User: The target is an SDR family oxidoreductase from Halosegnis longus.

Target sequence: MLAAVHSHMTRTLLLAGAGERIGAGVARRFGAAGWQVALVSRSGAEELADDLDPAVSIRGDITDEDEVNRAVAETREAFGSVDCLVCNASGGGGNSIESADAATLERLWRVRTLGTFHLVQACLDDLRDGGTVLVSGTTYASEPAPEQVEWASAAPATRGLSRTLDAAVEGVQVTYVEIATAVRPPDSDFPGAVGSDDLADRYLELAEASGAVPTRVRLDTQ

Starting minibinder: GEEEKEIKKLVKIAVELAEYVKEDPDQQMNYLKLFEKINKKLMEKAKKKYGKDIDIDSEKGQISLMKKLFKKFGVEEEDQKNVINVIKMMFSR

Predicted structure:
């Protein structure tokens, strides 16, 4: 009886950053587990959405509040309430201080921190009912990265936002996911990297957890 | 024999990592660091077998040795460009 009840629940993922290799893996893993998948990206993810059942692709810039509100409204129209939000939007890399620039620093903050803020706020009413937020990140949130000044400035801000939102909103779990190493695609075998399938499995485990989930998780080759 | 097969495998991995450095800005530093580890092993083995006189501690030497490997293993021109660009990135840091 309890197992049959679990199999009848339909849950909805809203994934920002679906155009990336990590995002595609996460989307496919949730789809294979029976989730409804809404994909938000600036360039669109129609081919990925076509491979999933059921899924929709929504074009949107998460740095724009109105576009986020529209994307969330479209998700609700297609699938109803959002049960899990994955913030996986790409901002790019960075440089050492000699080559870093303010425009890159601002852009990374806007995409990763402001974008996460917009998404959580827009989904808030849905998420309060036991929802989960997973924020893709980097060890630069916890450790200095001299070669990545712009991203290492933005990553602690995103981690801080994630931690604060977890504490501020009763009933919602917000986890910052520190991806500690390179991500290996399924058809590659180079060493020293985490497999993309293993990474995606971990995201799903966090989204489906029935107990307390840490506000930070580090994923690496171990 | 076995040494040449290992060098060929390391060249293949270097080519793949260089593509990811180019294509994945969020993971760029992670791929670059992994490329550096693979490339160090590759340069040491290739110097021993194909380039005893090449200075693998220099950018010019590494590119020279890598070009010999590209010819030997038939690496496509676009992949060659990607690998050379990553080697240049390593030395400009």
């Amino acid at each position: 009886m309890l197992a049959a009840v679990h199999s009848h629940m339909t849950r909805t993922l809203l994934l920002a950053g679906a155009g990336e290799r990590i995002g595609a893996g996460v989307a496919r893993r949730f789809g294979a587990a029976g989730w409804q998948v809404a994909l938000v990206s600036r360039s669109g993810a129609e081919e990925l959405a076509d491979d999933l059942d059921p899924a929709v692709s929504i074009r949107g810039d998460i740095t724009d509040e109105d576009e986020v509100n529209r994307a969330v409204a479209e998700t609700r129209e297609a699938f109803g309430s959002v049960d899990c939000l994955v913030c996986n939007a790409s901002g790019g890399g960075g440089n050492s201080i000699e080559s870093a620039d303010a425009a890159t620093l601002e852009r990374l903050w806007r995409v990763r921190t402001l974008g996460t803020f917009h998404l959580v706020q827009a989904c808030l009413d849905d998420l309060r009912d036991g929802g989960t937020v997973l924020v893709s990140g980097t060890t630069y949130a916890s450790e200095p990265a001299p070669e990545q000044v712009e991203w290492a400035s933005a990553a602690p801000a995103t981690r801080g936002l994630s931690r604060t939102l977890d504490a501020a909103v009763e009933g919602v779990q917000v986890t910052y996911v520190e991806i500690a190493t390179a991500v290996r695609p399924p058809d590659s075998d180079f060493p020293g990297a985490v497999g993309s399938d293993d990474l995606a499995d971990r995201y799903l485990e966090l989204a489906e957890a029935s107990g307390a989930v840490p506000t930070r998780v580090r994923l690496d080759t171990q | 024999g076995e040494e040449e097969k290992e060098i060929k495998k390391l060249v293949k991995i270097a080519v793949e990592l260089a593509e990811y450095v180019k294509e994945d800005p969020d993971q760029q530093m992670n791929y670059l660091k992994l490329f550096e580890k693979i490339n160090k092993k590759l340069m040491e083995k290739a110097k021993k077998k194909y380039g005893k006189d090449i200075d693998i501690d220099s950018e010019k030497g590494q590119i020279s040795l890598m070009k010999k490997l590209f010819k030997k293993f038939g690496v496509e021109e676009e992949d060659q460009k990607n690998v050379i660009n990553v080697i240049k990135m390593m030395f400009s840091r």

Model: The structures and binding effects are all predicted rather than measured, and may be mistaken.

User: Does changing the binder's S to K at position 92 undermine what it already does well?

Model: No, it is predicted to keep pace. Neither side chain, on helix 4, makes lasting contact with the target. The starting design remains the parent sequence.

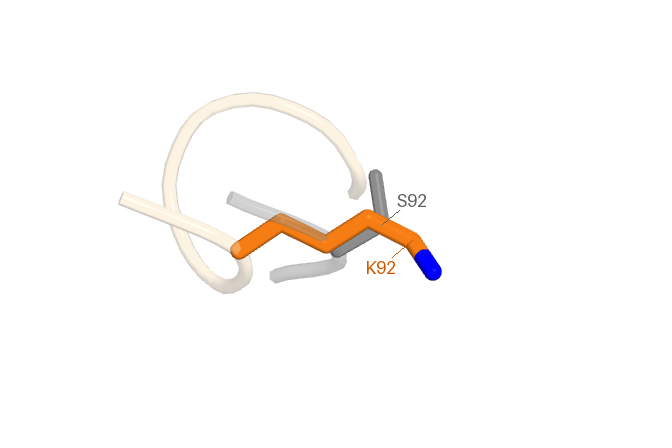
S to K at position 92, with no target residue near enough to draw; close-ups show old side chains gray, new ones orange and target residues blue. Each close-up shows one of several predicted models, with close polar atoms joined by dashes; the text goes by what most predictions agree on, which may be fewer bonds.

User: If we mutate L to A at position 17, do we lose affinity?

Model: No, predicted affinity is kept. Alanine on helix 1 still reaches the target's F190, so leucine's bulk seems dispensable. Nearby contacts are both gained and lost, and the parent sequence stays.

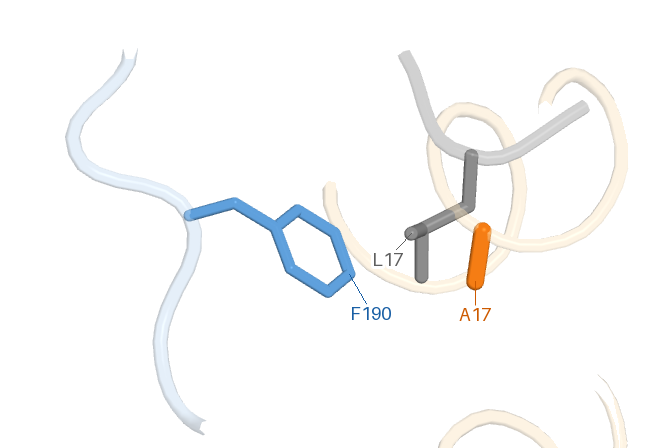
L to A at position 17, beside target F190.

User: How does binding shift, if at all, with D to F at position 26?

Model: It shifts upward in the prediction. On helix 2, aspartate hydrogen-bonds to target S90, forms a salt bridge with R112 and touches W151. Phenylalanine keeps W151, nestles against I22, S136, G137 and T138, and makes a backbone hydrogen bond to Y140. Filling this pocket apparently outweighs the lost charge pairing. This mutant becomes the parent sequence.

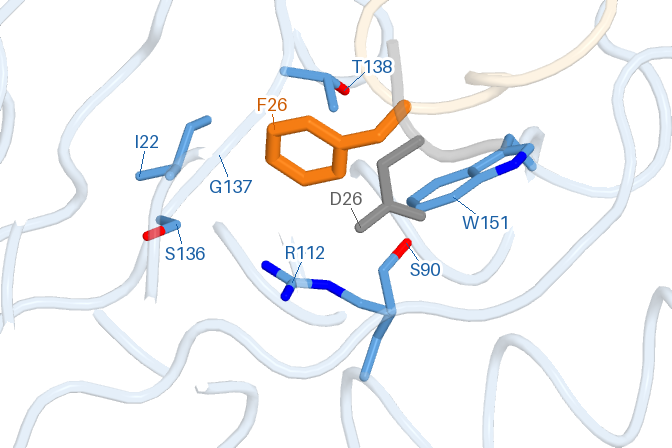
D to F at position 26, among target I22, S90, R112, T138 and W151.

User: Do M to E at position 29 and L to F at position 34 together undermine the parent sequence?

Model: Yes, severely, by prediction. In the parent sequence, M29 rests against target Y140, and L34 against F190 and G192. The mutant cannot be placed reliably on the target. Added charge or added bulk could be responsible, and neither mutation is kept.

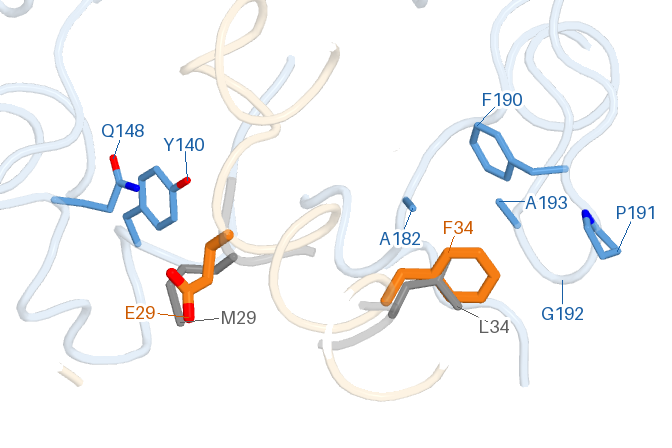
M to E at position 29 and L to F at position 34, near target Y140, F190 and G192.

User: Does Y to L at position 20 cost us affinity?

Model: No, we gain predicted affinity. Both side chains lie against target P185 and F190, while binder Y31 loses a hydrogen bond to R21. Leucine may fit this nonpolar patch more comfortably, though the contacts don't explain the gain. The mutation is carried forward.

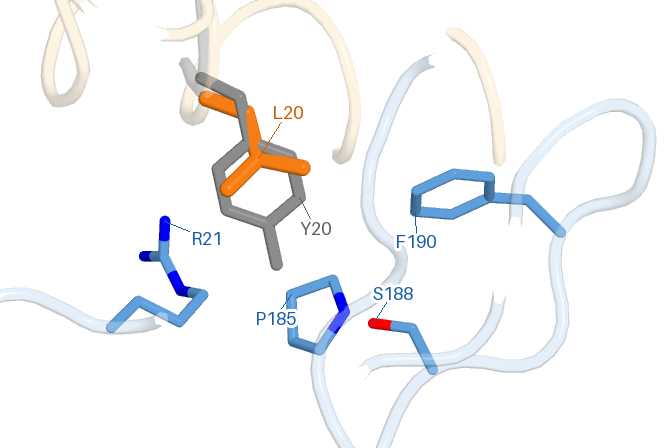
Y to L at position 20, near target P185 and F190.

User: Can you tell me how binding shifts with L to M at position 17?

Model: Predicted binding shifts downward. Leucine sits against target F190, which methionine only grazes. Since alanine is tolerated, the long, flexible chain may simply settle poorly here. L17 stays.

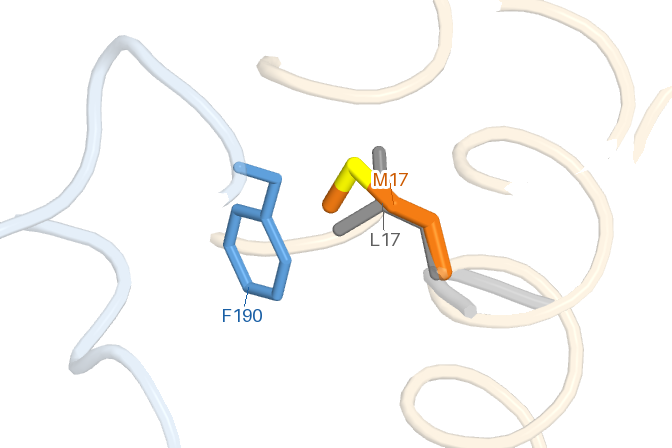
L to M at position 17, beside target F190.

User: Does F to D at position 26 undermine the current binder?

Model: Yes, the predicted loss is large. Aspartate regains the hydrogen bond to target S90 and keeps Y140 and W151, but gives up I22 and S136 through T138. Binder P25 also loses contacts. This supports the idea that the pocket prefers nonpolar bulk, and F26 stays.

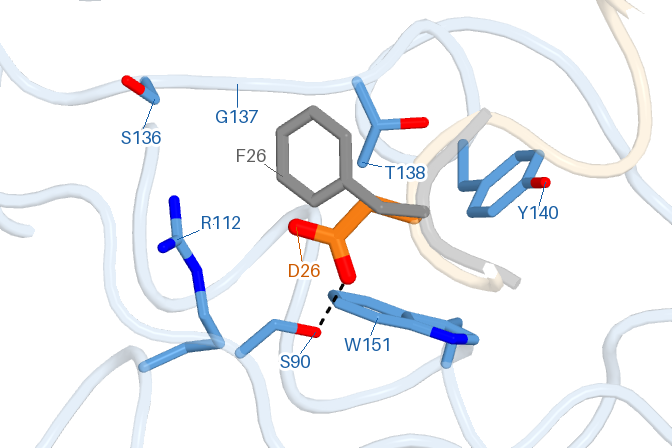
F to D at position 26, among target S90, S136, T138 and W151.

User: If we make Q to E at position 27, do we lose affinity?

Model: Yes, predicted affinity falls sharply. Glutamine hydrogen-bonds to the target backbone at T181 and V183. Glutamate loses those bonds and lies against I22 and I179 instead. It cannot donate hydrogen bonds as an amide does, and its charge probably suits those nonpolar neighbours badly. Q27 stays.

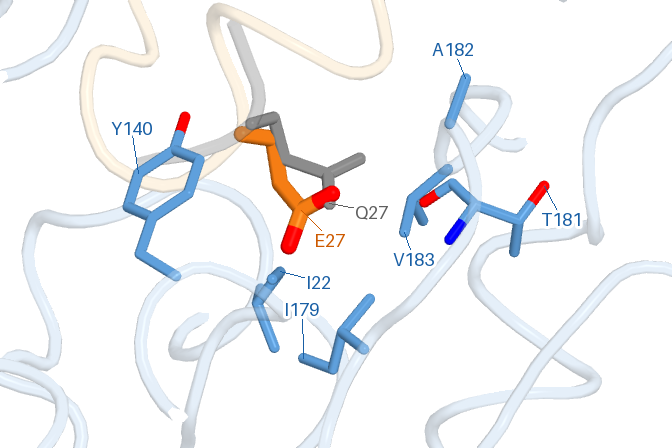
Q to E at position 27, near target I22, I179, T181 and V183.

User: What shift, if any, comes with E to Q at position 23?

Model: Essentially none is predicted. Either residue only brushes target R21, so the negative charge seems to contribute little. The parent sequence is unchanged.

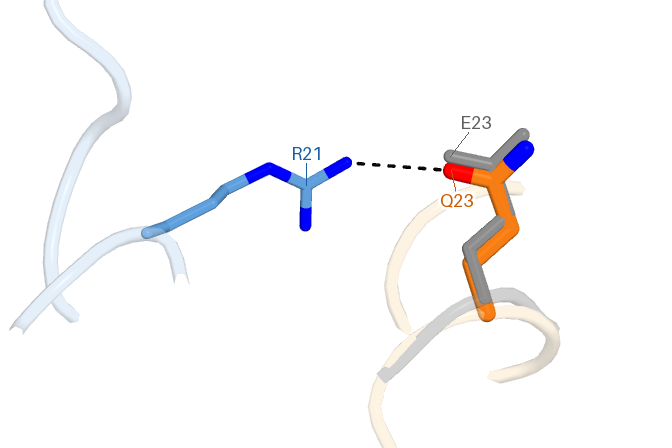
E to Q at position 23, beside target R21.

User: Do F to M at position 26 and L to E at position 34 undermine the interface?

Model: Yes, the predicted damage is large, and no dependable bound arrangement emerges. The pair removes both the ring beside target W151 and the leucine against F190 and G192. A charge on that nonpolar patch is a plausible cause, but the effects aren't separated. Both mutations are dropped.

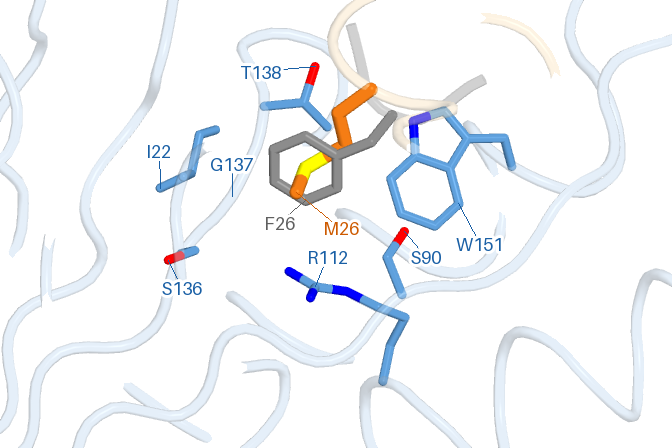
F to M at position 26, among target I22, T138 and W151.

User: With E to W at position 23 and Q to N at position 27, do we lose affinity?

Model: Yes, computed affinity falls steeply. Tryptophan makes fuller contact with target R21, but asparagine keeps the backbone bond to T181 while losing V183. Binder P25 also loses G93, Y140 and Q148. The shorter amide may lack the necessary reach, though tryptophan could share the blame. Neither is kept.

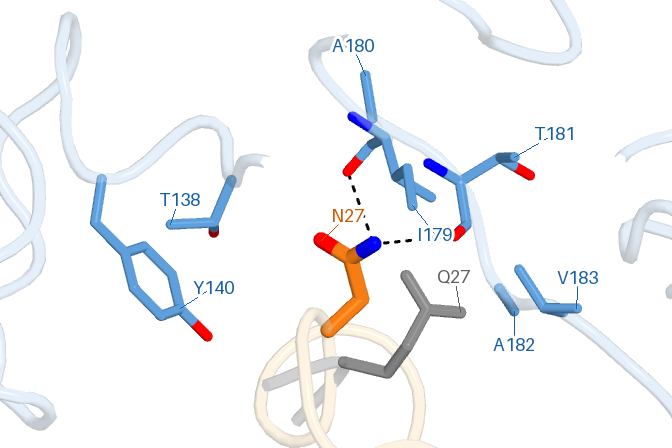
Q to N at position 27, near target T181 and V183.

User: How does binding shift with F to M at position 26 plus M to W at position 89?

Model: It doesn't shift appreciably in the prediction. M26 occupies much the same pocket, touching target S136, T138 and W151, and trading I22 and G137 for S90 and R112. Position 89 touches E147 either way. Binder Q27 moves its backbone bonding from T181 and V183 to G137. Methionine looks tolerable here, which casts suspicion on E34 in the earlier pair. The parent sequence stays.

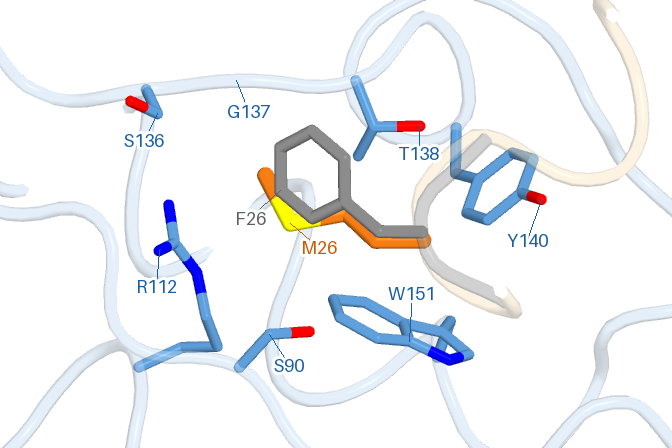
F to M at position 26, among target S90, R112, T138 and W151.

User: Does Q to G at position 28 undermine what the parent sequence does well?

Model: No, it is expected to keep pace. Glycine loses glutamine's contact and hydrogen bond with target Q148 but retains the backbone bond to Y140, so the glutamine side chain appears expendable. The mutation isn't adopted.

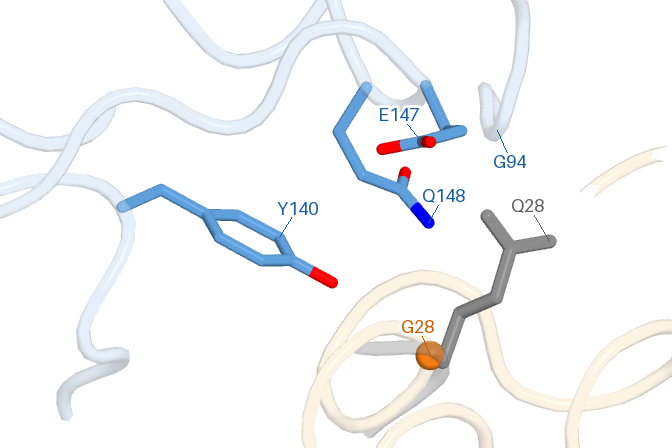
Q to G at position 28, near target Y140 and Q148.

User: If we make Q to R at position 28 and S to K at position 92, do we lose affinity?

Model: No, we are predicted to gain it. R28 still touches target Q148 and keeps the backbone bond to Y140, but swaps its Q148 hydrogen bond for one to the G94 backbone. K92 loses serine's faint touch on E147. Because K92 alone changes little in the starting design, arginine's longer reach is the likelier cause. Both mutations enter the parent sequence.

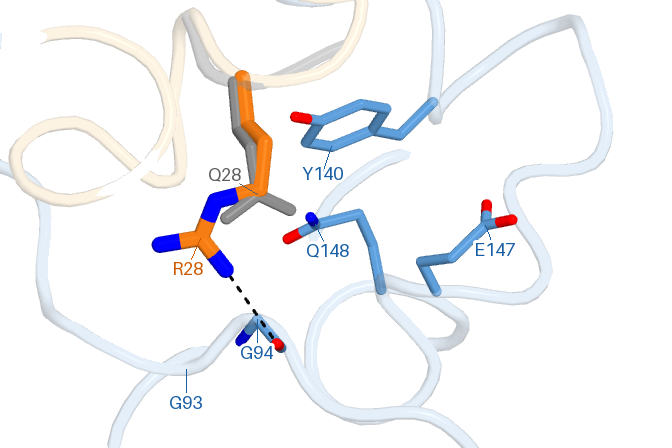
Q to R at position 28, near target G94, Y140 and Q148.

User: Can you say how binding shifts with M to L at position 29?

Model: Predicted binding holds about steady. Leucine loses target Q148 but still leans on Y140 and bonds to it through the backbone, which seems sufficient. M29 stays.

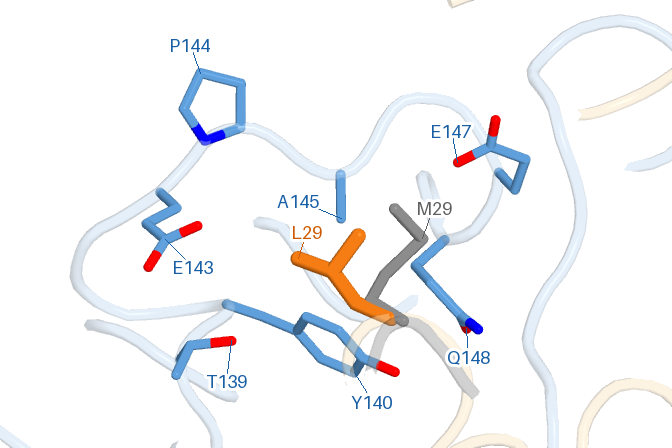
M to L at position 29, near target Y140 and Q148.

User: Does N to Y at position 30 undermine the binder?

Model: Yes, it weakens predicted binding. Asparagine hydrogen-bonds to the target backbone at I179 and T181. Tyrosine keeps the I179 bond and adds contacts with T139 and Y140, but loses the T181 bond. Binder P25 and R28 also lose their backbone bonds to Y140, suggesting that the ring displaces the start of helix 2. N30 stays.

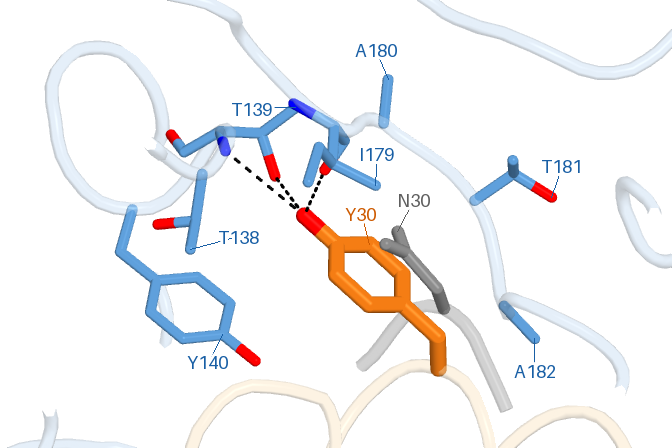
N to Y at position 30, near target T139, Y140, I179 and T181.

User: Which design comes out best, and what does this target want?

Model: The best carries L20, F26, R28 and K92. It is predicted to bind far better than the start, with a confidently modelled interface.

Final sequence: GEEEKEIKKLVKIAVELAELVKEDPFQRMNYLKLFEKINKKLMEKAKKKYGKDIDIDSEKGQISLMKKLFKKFGVEEEDQKNVINVIKMMFKR

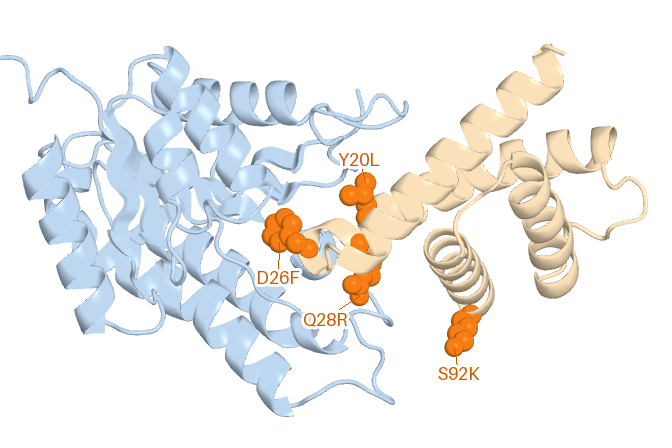
The final complex, with the target pale blue, the binder pale orange and side chains that differ from the start as orange spheres.

The predictions favor an interface centred on the binder's helix 2. Position 26 wants a large nonpolar side chain, such as phenylalanine, in the pocket by target I22 and W151. Q27 and N30 supply neutral amides to the target backbone between I179 and V183. Arginine at 28 reaches G94, methionine or leucine at 29 covers Y140, and the binder backbone here also bonds to Y140. Binder I13, L17, L20 and L34 gather around target F190, with leucine preferred over tyrosine at 20. Positions 23 and 92 appear to matter little.

The predictions disfavor aspartate at 26, glutamate at 27, tyrosine at 30 and methionine at 17. E29, F34, E34, W23 and N27 also warrant caution, although each fares badly only as part of a pair.